User: What is the target, and where does the binder sit on it?

Model: It is the protein component of ribonuclease P from Candidatus Hepatoplasma crinochetorum. The site spans a helix, neighboring strands and the loops around them.

User: Here is the target sequence: MKKIYSLKNKQLFQKVLSEGKKWYSEYFSIFYLPNDETKIGISIPKKHGDAVFRNKQKRQIKNIIGNFQNLNLIKKNFIIIVKKPFYDLSFEKKEQIIINLLNKFI

And here is the starting design, a 68-residue minibinder: SEEELGRRYAERFISLFKAHAGIFNDKSLSEKEKEELSEIYSELEDKVQERGKKLPAFRKLLTDFIFQ

Structure prediction before any mutation:
């Protein structure tokens, strides 16, 4: 799963370099392209923690995204690169930040 | 050479990318100032990317950096 997922992110990033866009914040570096559907790839750099830590962080993000009501309205392929300040946030704050992020792309 | 040019553009993009990240950690900046500076850095990154995007060394070095 994760190895295949990471390779997919690198392939998408190559396409972003040719025709995509970027958006940065304190918590994320985001690379994206228009798409007929919404697809979100999450990348947590290996230097940020071991597999258990990284899987926990990814699960939290995926859970929040999965509860977002208007996800189908975004219509973009995203690569979300997570930055260290995100990890120390409460789940409530993580939820607020991700909801605000997703709403920016509608 | 094409390889050297690609490497130089990748280095410039990476330098801009790192400086851009530093804006968000700068407590002396208001949120409006961060937004304005972020737009300036994004424009500079776009110009470097436009010059480098067809160069294999640029694409490889930048990808390696982003996914390290």

How do they fit together?

Model: The structures and binding changes discussed here are all computed predictions, with nothing measured. On the binder's first helix, Phe13, Phe17, His20 and Phe24 face a target surface that includes Lys22, Tyr24, Ser25 and Phe31. On the second, Glu45 and Asp46 meet target Lys22, and Gln49 reaches the backbone of target Leu17. On the third, Leu62, Ile66 and Phe67 rest against target Leu17, Ile81 and Phe13, respectively. Each mutant is compared with the baseline, meaning the best design so far.

User: What's the binding verdict on p.Phe65Tyr?

Model: Favorable: stronger predicted binding, so Tyr65 joins the baseline. The mutation adds a hydroxyl to a ring in the binder's third helix, and neither ring makes lasting contact with the target. Nearby, binder Gln68 gains a backbone-to-backbone hydrogen bond with target Lys46, so the benefit may be indirect.

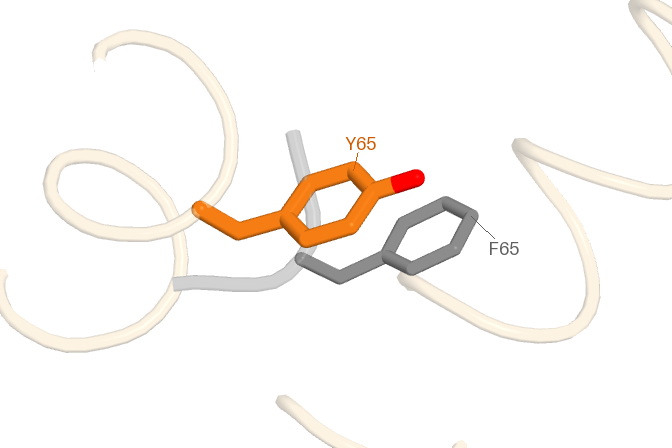
Close-up of p.Phe65Tyr, with the old side chain gray and the new one orange; target residues, blue in these close-ups, are too distant to appear here. Throughout, dashed lines are the polar contacts of just the one model drawn; the description keeps to bonds found in a majority of the models.

User: If p.His20Glu were the only difference from the baseline, would binding remain the same?

Model: No, it is predicted to drop sharply. Binder His20 lies against target Tyr24. Glutamate keeps that contact and adds a salt bridge to target Lys83, but the binder settles in a different position. Despite some new contacts, binder Ala21 loses both Tyr24 and its backbone hydrogen bond to Lys83, and binder Phe13 leaves target Lys22. The salt bridge apparently cannot repay the disturbed fit.

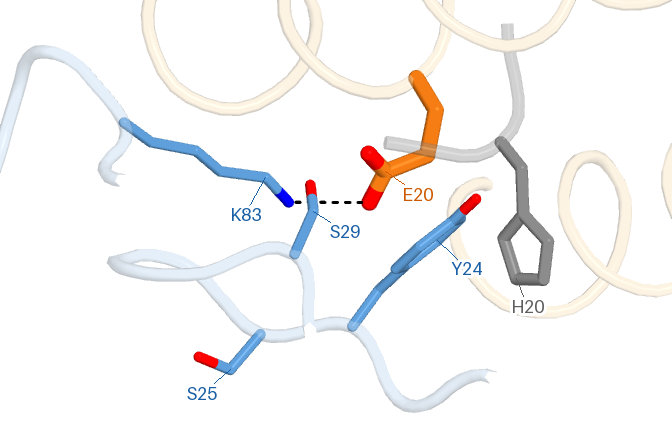
Close-up of p.His20Glu with target Tyr24, Ser25, Ser29 and Lys83.

User: Would swapping the baseline for the p.Gln49Tyr mutant improve our hit against the target?

Model: No, the prediction is a major setback. Binder Gln49 hydrogen-bonds to the backbone of target Leu17, Ser18 and Gly20, and also to target Lys22. Tyrosine retains only the Leu17 bond and lays its ring against target Leu17, Gly20, Lys21 and Phe31. Binder Ala21 and Asn25 also lose their hydrogen bonds to the target. This spot seems to suit a slim amide that can both donate and accept hydrogen bonds.

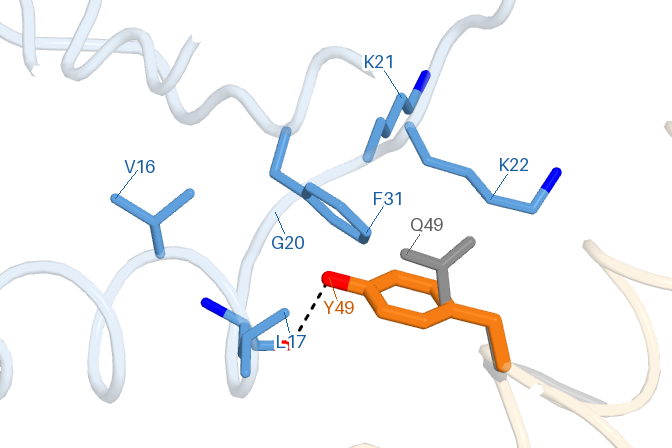
Close-up of p.Gln49Tyr, with the old binder laid onto the new pose, showing target Val16, Leu17, Gly20, Lys21, Lys22 and Phe31.

User: What's the verdict on p.Glu45Phe?

Model: Unfavorable: much weaker predicted binding. Binder Glu45 leans on target Lys22 and hydrogen-bonds to target Tyr24. The mutant cannot be placed reliably on the target, so its contacts are unknown. Phenylalanine can neither accept that hydrogen bond nor complement the lysine's charge, which plausibly accounts for the loss.

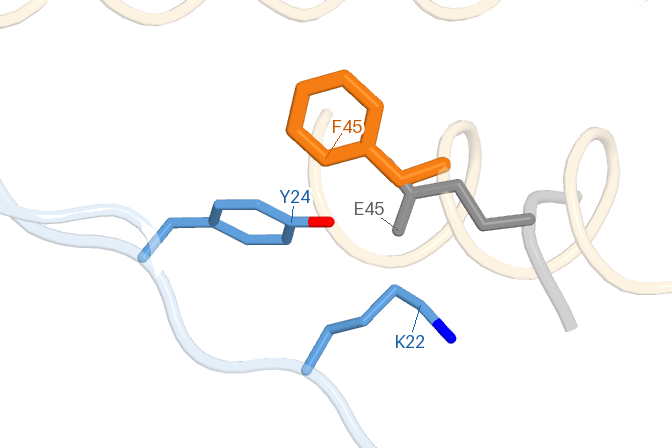
Close-up of p.Glu45Phe with target Lys22 and Tyr24.

User: With p.Glu35Lys as the only change, would binding stay the same?

Model: No, it is expected to increase, and Lys35 is carried forward. The mutation reverses a charge in the binder's second helix, where neither side chain holds a contact with the target. The contacts don't explain the gain.

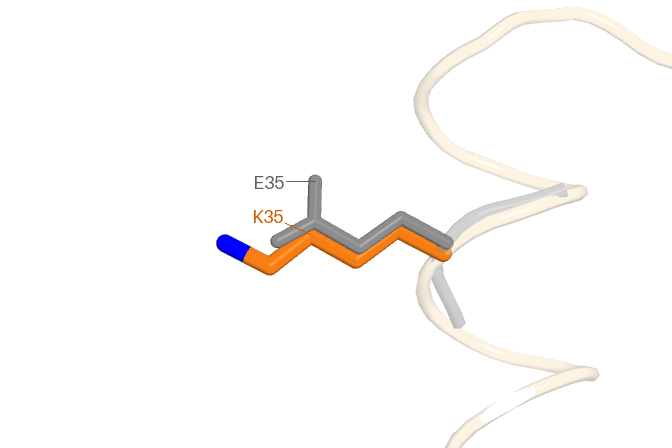
Close-up of p.Glu35Lys, with no target residue near enough to draw.

User: Would p.Glu45Phe/p.Phe58Tyr be an improvement on this baseline?

Model: No, it is a large predicted setback. Binder Glu45 again gives up its hydrogen bond to target Tyr24, while binder Phe58, which touches target Ser18 from the third helix, gains a hydroxyl. No dependable binding arrangement emerges. Since p.Glu45Phe is already very damaging alone, this says little about Tyr58, except that it offers no rescue.

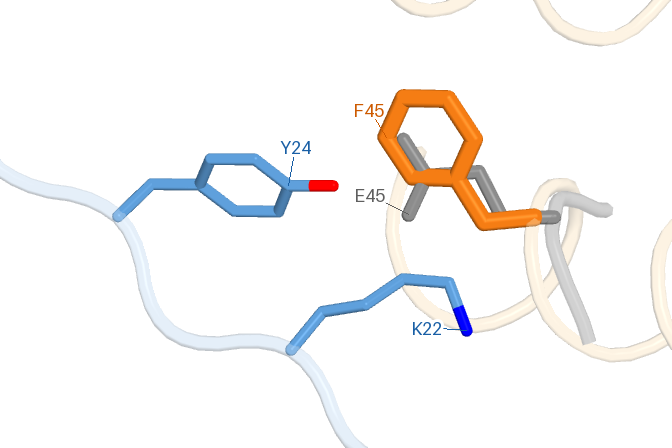
Close-up of p.Glu45Phe in the double mutant, with target Lys22 and Tyr24.

User: What's the binding verdict on p.Ala19Ser/p.Ala57Met?

Model: Indifferent: no real change in predicted binding, so the baseline stays. These positions, in the binder's first and third helices, don't engage the target before or after, which probably explains why the added hydroxyl and longer side chain are tolerated together.

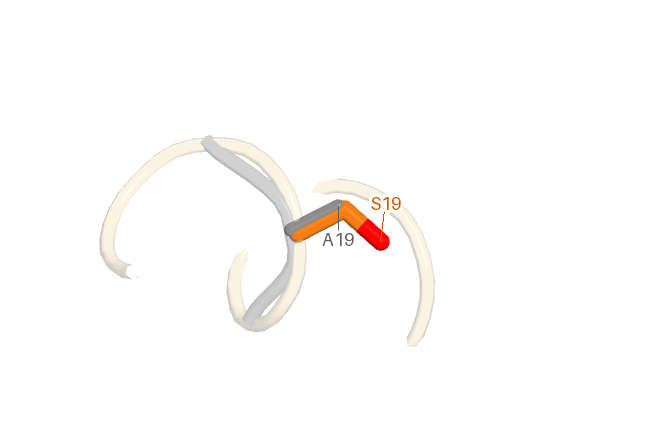
Close-up of p.Ala19Ser in the double mutant, with no target residue within drawing range.

User: If p.Arg8Ile were the only difference, would binding remain the same?

Model: Yes, it is predicted to stay about level, and Arg8 is retained. This mutation trades a positive charge for a branched hydrocarbon early in the binder's first helix, but neither residue has a regular partner on the target.

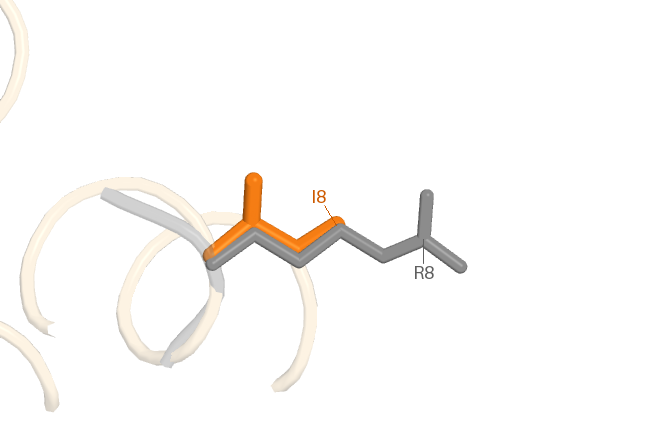
Close-up of p.Arg8Ile, with no target residue close enough to show.

User: Would switching to p.Gln68Leu improve our hit?

Model: No, it is modelled as a lateral change. The binder's terminal Gln68 shares a backbone hydrogen bond with target Lys46, whereas leucine only grazes that residue. Elsewhere, binder Arg59 gains a salt bridge to target Glu19, while it and binder Lys53 lose touch with target Ser18. Either these changes offset each other or they matter little.

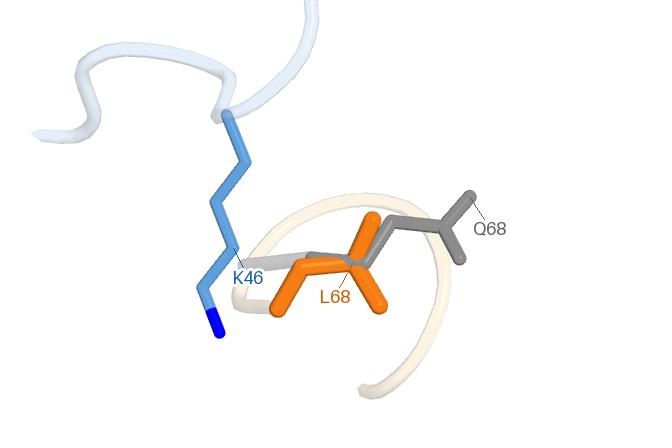
Close-up of p.Gln68Leu with target Lys46.

User: What's the verdict on p.Arg59Ile?

Model: Unfavorable: far weaker predicted binding. From the binder's third helix, Arg59 lies along target Gln14 and Ser18, and so does isoleucine. However, binder Gln49 and Lys53 lose contact with target Glu19, and binder Asn25 loses its hydrogen bond to the backbone of target Glu26. A long, positive side chain may suit this polar patch near Glu19 better than a short, greasy one.

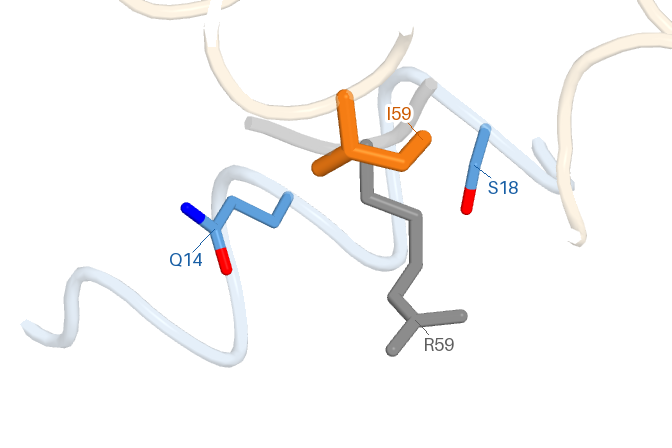
Close-up of p.Arg59Ile with target Gln14 and Ser18.

User: Would binding hold steady if p.Phe24Ile were the only change?

Model: Yes, the prediction is about the same, and Phe24 stays. Like the phenylalanine, binder Ile24 sits against target Tyr24 and Ser25. Binder Asn25 picks up a contact with target Glu26, and binder Glu45 one with target Tyr24. An aromatic ring therefore looks dispensable here.

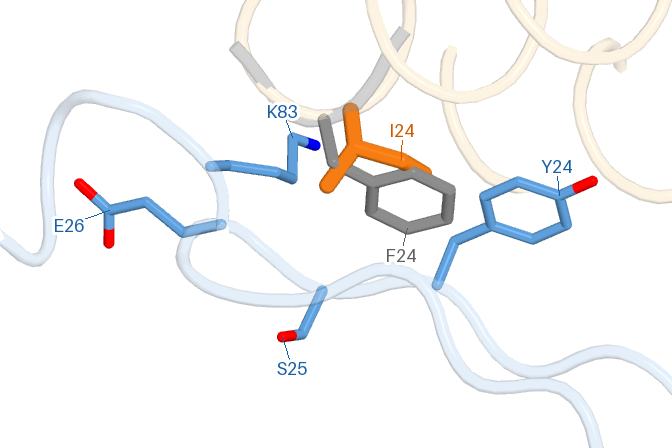
Close-up of p.Phe24Ile with target Tyr24, Ser25, Glu26 and Lys83.

User: Would swapping the baseline for p.Phe24Gln be an improvement?

Model: No, it is a predicted setback. Binder Gln24 still reaches target Tyr24 and Ser25, and the same extra contacts appear as with isoleucine. With the partners unchanged, the likely difference is chemistry: a polar amide makes a poorer cover for the tyrosine ring than a nonpolar group does.

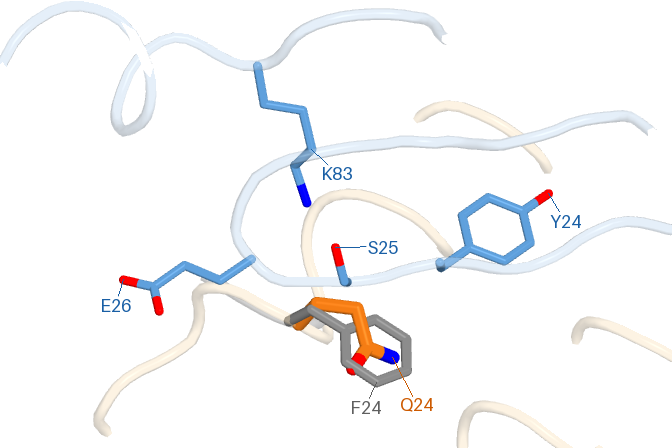
Close-up of p.Phe24Gln with target Tyr24, Ser25, Glu26 and Lys83.

User: What's the binding verdict on p.Lys60Arg?

Model: Indifferent: predicted binding hardly moves, so Lys60 remains. Both side chains are long and positive, and both merely brush target Gln14 from the binder's third helix.

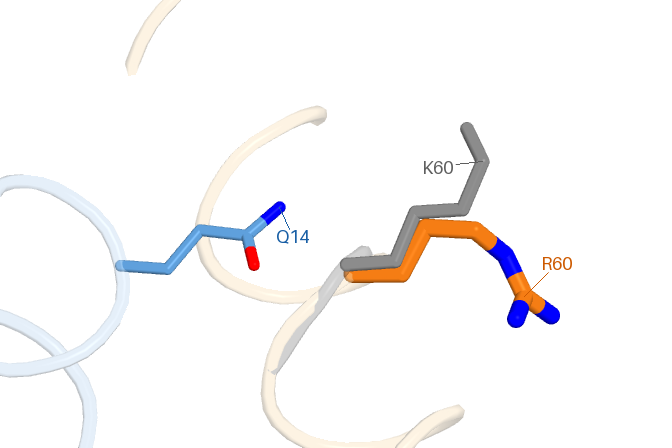
Close-up of p.Lys60Arg with target Gln14.

User: If p.Gly22Ala/p.Phe67Met were the only difference from the baseline, would binding remain the same?

Model: No, it is predicted to increase, and both mutations enter the baseline. Binder position 22 stays clear of the target, though alanine generally stabilizes a helix better than glycine. Binder Phe67 touches target Phe13 and Ser43, while the more flexible methionine keeps only Phe13. Binder Arg59 gains a salt bridge to target Glu19, binder Gln49 trades contact with Glu19 for target Lys22, and binder Lys53 leaves target Ser18. Neither mutation appears alone, so the credit can't be assigned.

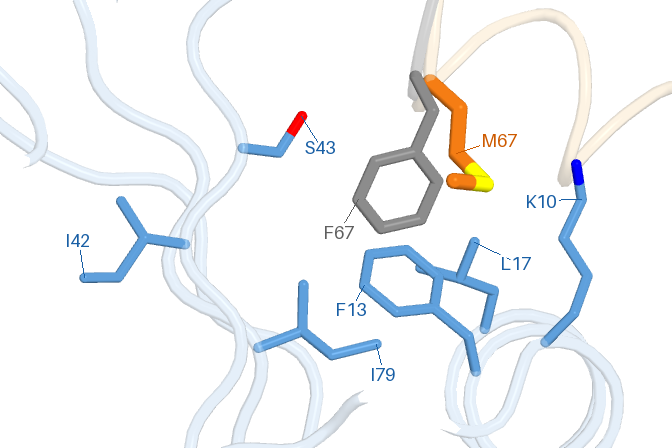
Close-up of p.Phe67Met in the double mutant, with target Lys10, Phe13, Leu17, Ile42, Ser43 and Ile79.

User: Would moving to p.Ala21Leu/p.Phe24Leu improve our hit?

Model: No, the computed result is a severe setback. Both leucines in the binder's first helix still touch target Tyr24, but position 21 loses its backbone hydrogen bond to target Lys83, and position 24 loses target Ser25. Binder Phe17 parts from target Ile81, and binder Asn25 and Ile66 lose hydrogen bonds to target Glu26 and Ser43, respectively. The helix seems to seat less well, though this mutant alone can't show which leucine is responsible.

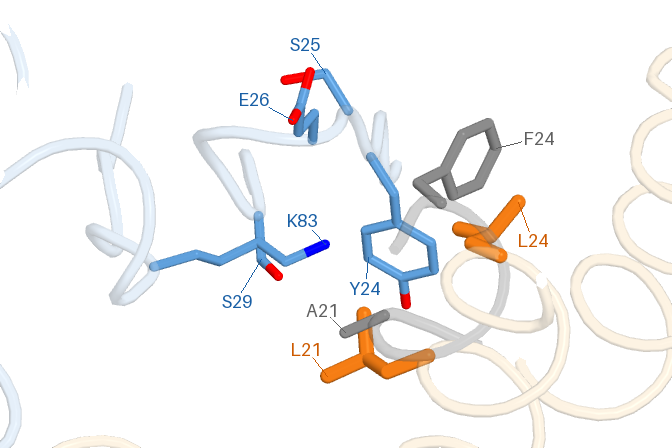
Close-up of p.Ala21Leu/p.Phe24Leu with target Tyr24, Ser25, Glu26, Ser29 and Lys83.

User: What's the verdict on p.Lys60Arg in the current baseline?

Model: Indifferent again: no real predicted change, and it is not adopted. Lysine or arginine, this binder residue only skims target Gln14, consistent with a place at the rim of the interface.

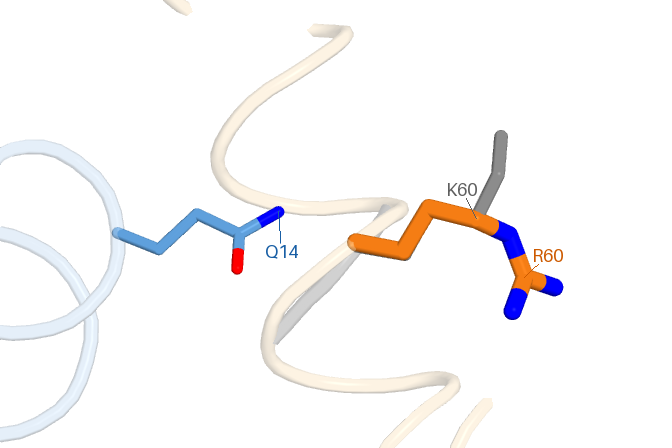
Close-up of p.Lys60Arg on the updated baseline, with target Gln14.

User: If p.Phe24Leu were the only difference, would binding remain the same?

Model: No, it is predicted to fall steeply. Binder Leu24 keeps target Tyr24 but loses Ser25. Although binder Arg59 gains a contact with target Lys15, binder Ala21 loses target Tyr24 and Lys83, and binder Phe17 loses target Ile81. So this mutation is enough for a large loss without Leu21. Isoleucine, tolerated on an earlier baseline, is similarly greasy but branches closer to the backbone, suggesting that shape matters along with hydrophobicity.

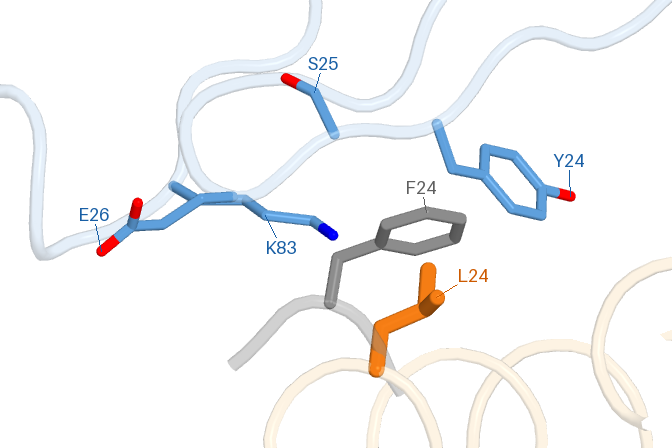
Close-up of p.Phe24Leu with target Tyr24, Ser25, Glu26 and Lys83.

User: Would the p.Gln68Gly mutant improve on the baseline?

Model: No, it is a sideways move in the predictions, so Gln68 stays. The binder's backbone hydrogen bond to target Lys46 gives way to a glancing contact, as it does with leucine. That bond thus appears to contribute little, which also makes it a doubtful explanation for the gain from Tyr65.

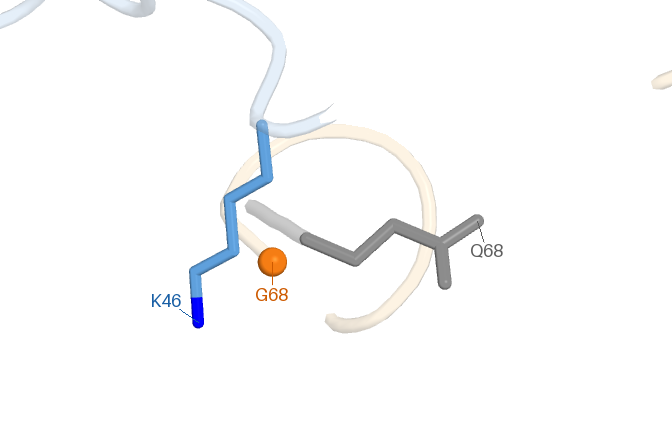
Close-up of p.Gln68Gly with target Lys46.

User: What's the binding verdict on p.Phe58Leu?

Model: Unfavorable: much weaker predicted binding. Binder Phe58 rests against target Ser18, and with leucine the binder's placement becomes too uncertain to read contacts from. So modest a contact hardly explains the loss. The ring may also brace the binder's own helices, but that is conjecture.

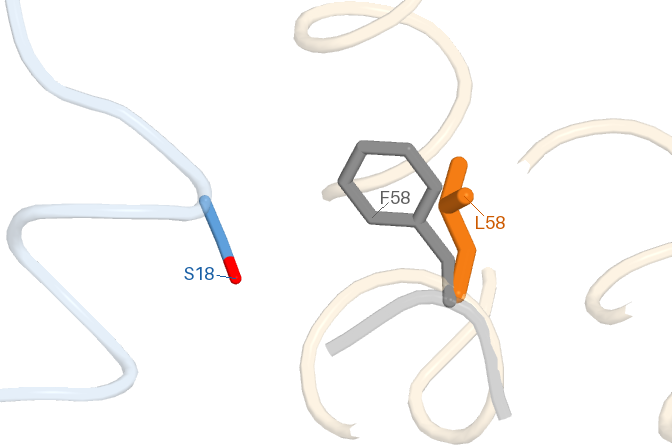
Close-up of p.Phe58Leu, with the mutant laid onto the earlier design's pose, showing target Ser18.

User: Which design comes out best overall?

Model: The one carrying p.Gly22Ala/p.Glu35Lys/p.Phe65Tyr/p.Phe67Met. Its predicted binding is far better than the starting design's, and its interface is modelled with confidence. Of the mutated residues, only Met67 consistently touches the target.

Its sequence is: SEEELGRRYAERFISLFKAHAAIFNDKSLSEKEKKELSEIYSELEDKVQERGKKLPAFRKLLTDYIMQ

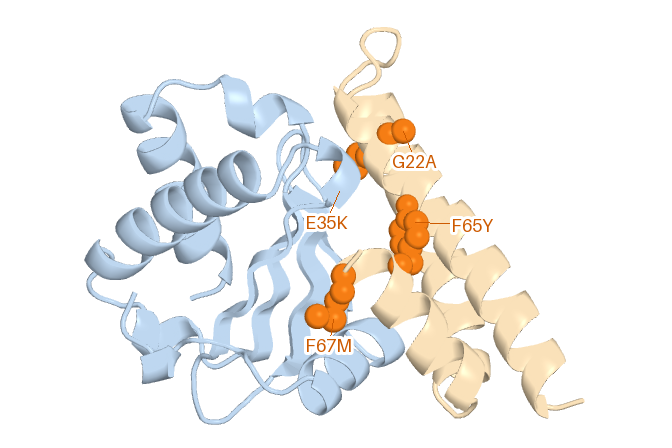
The whole final complex, with the target pale blue, the binder pale orange and the side chains that differ from the start as orange spheres.

User: So what does this target want from a binder?

Model: The predictions favor a closely fitted cover over target Tyr24, supplied by binder Phe17, His20, Ala21 and Phe24. Position 24 accepts phenylalanine or isoleucine, which are nonpolar and also reach target Ser25. Glutamine there is disfavored and leucine strongly so, as is glutamate at position 20, despite its salt bridge.

Around target Lys22, they favor polar partners: binder Glu45 to hydrogen-bond with target Tyr24, and binder Gln49 to bond with the backbone of target Leu17 and Gly20. Aromatic replacements at either position are best avoided. Binder Asp46 adds a salt bridge to Lys22, though no mutant probes it.

Along the target's helix, they favor phenylalanine over leucine at binder position 58, and arginine over isoleucine at 59, near target Glu19. Binder Leu62, Ile66 and Met67 provide nonpolar cover for target Leu17, Ile81 and Phe13, although Leu62 and Ile66 are never varied. Binder positions 8, 19, 57, 60 and 68 tolerate the changes tried. Overall, the predictions favor preserving the central contacts and seeking gains at the edge of the interface or away from it, as with binder Lys35, Tyr65 and the Ala22/Met67 pair.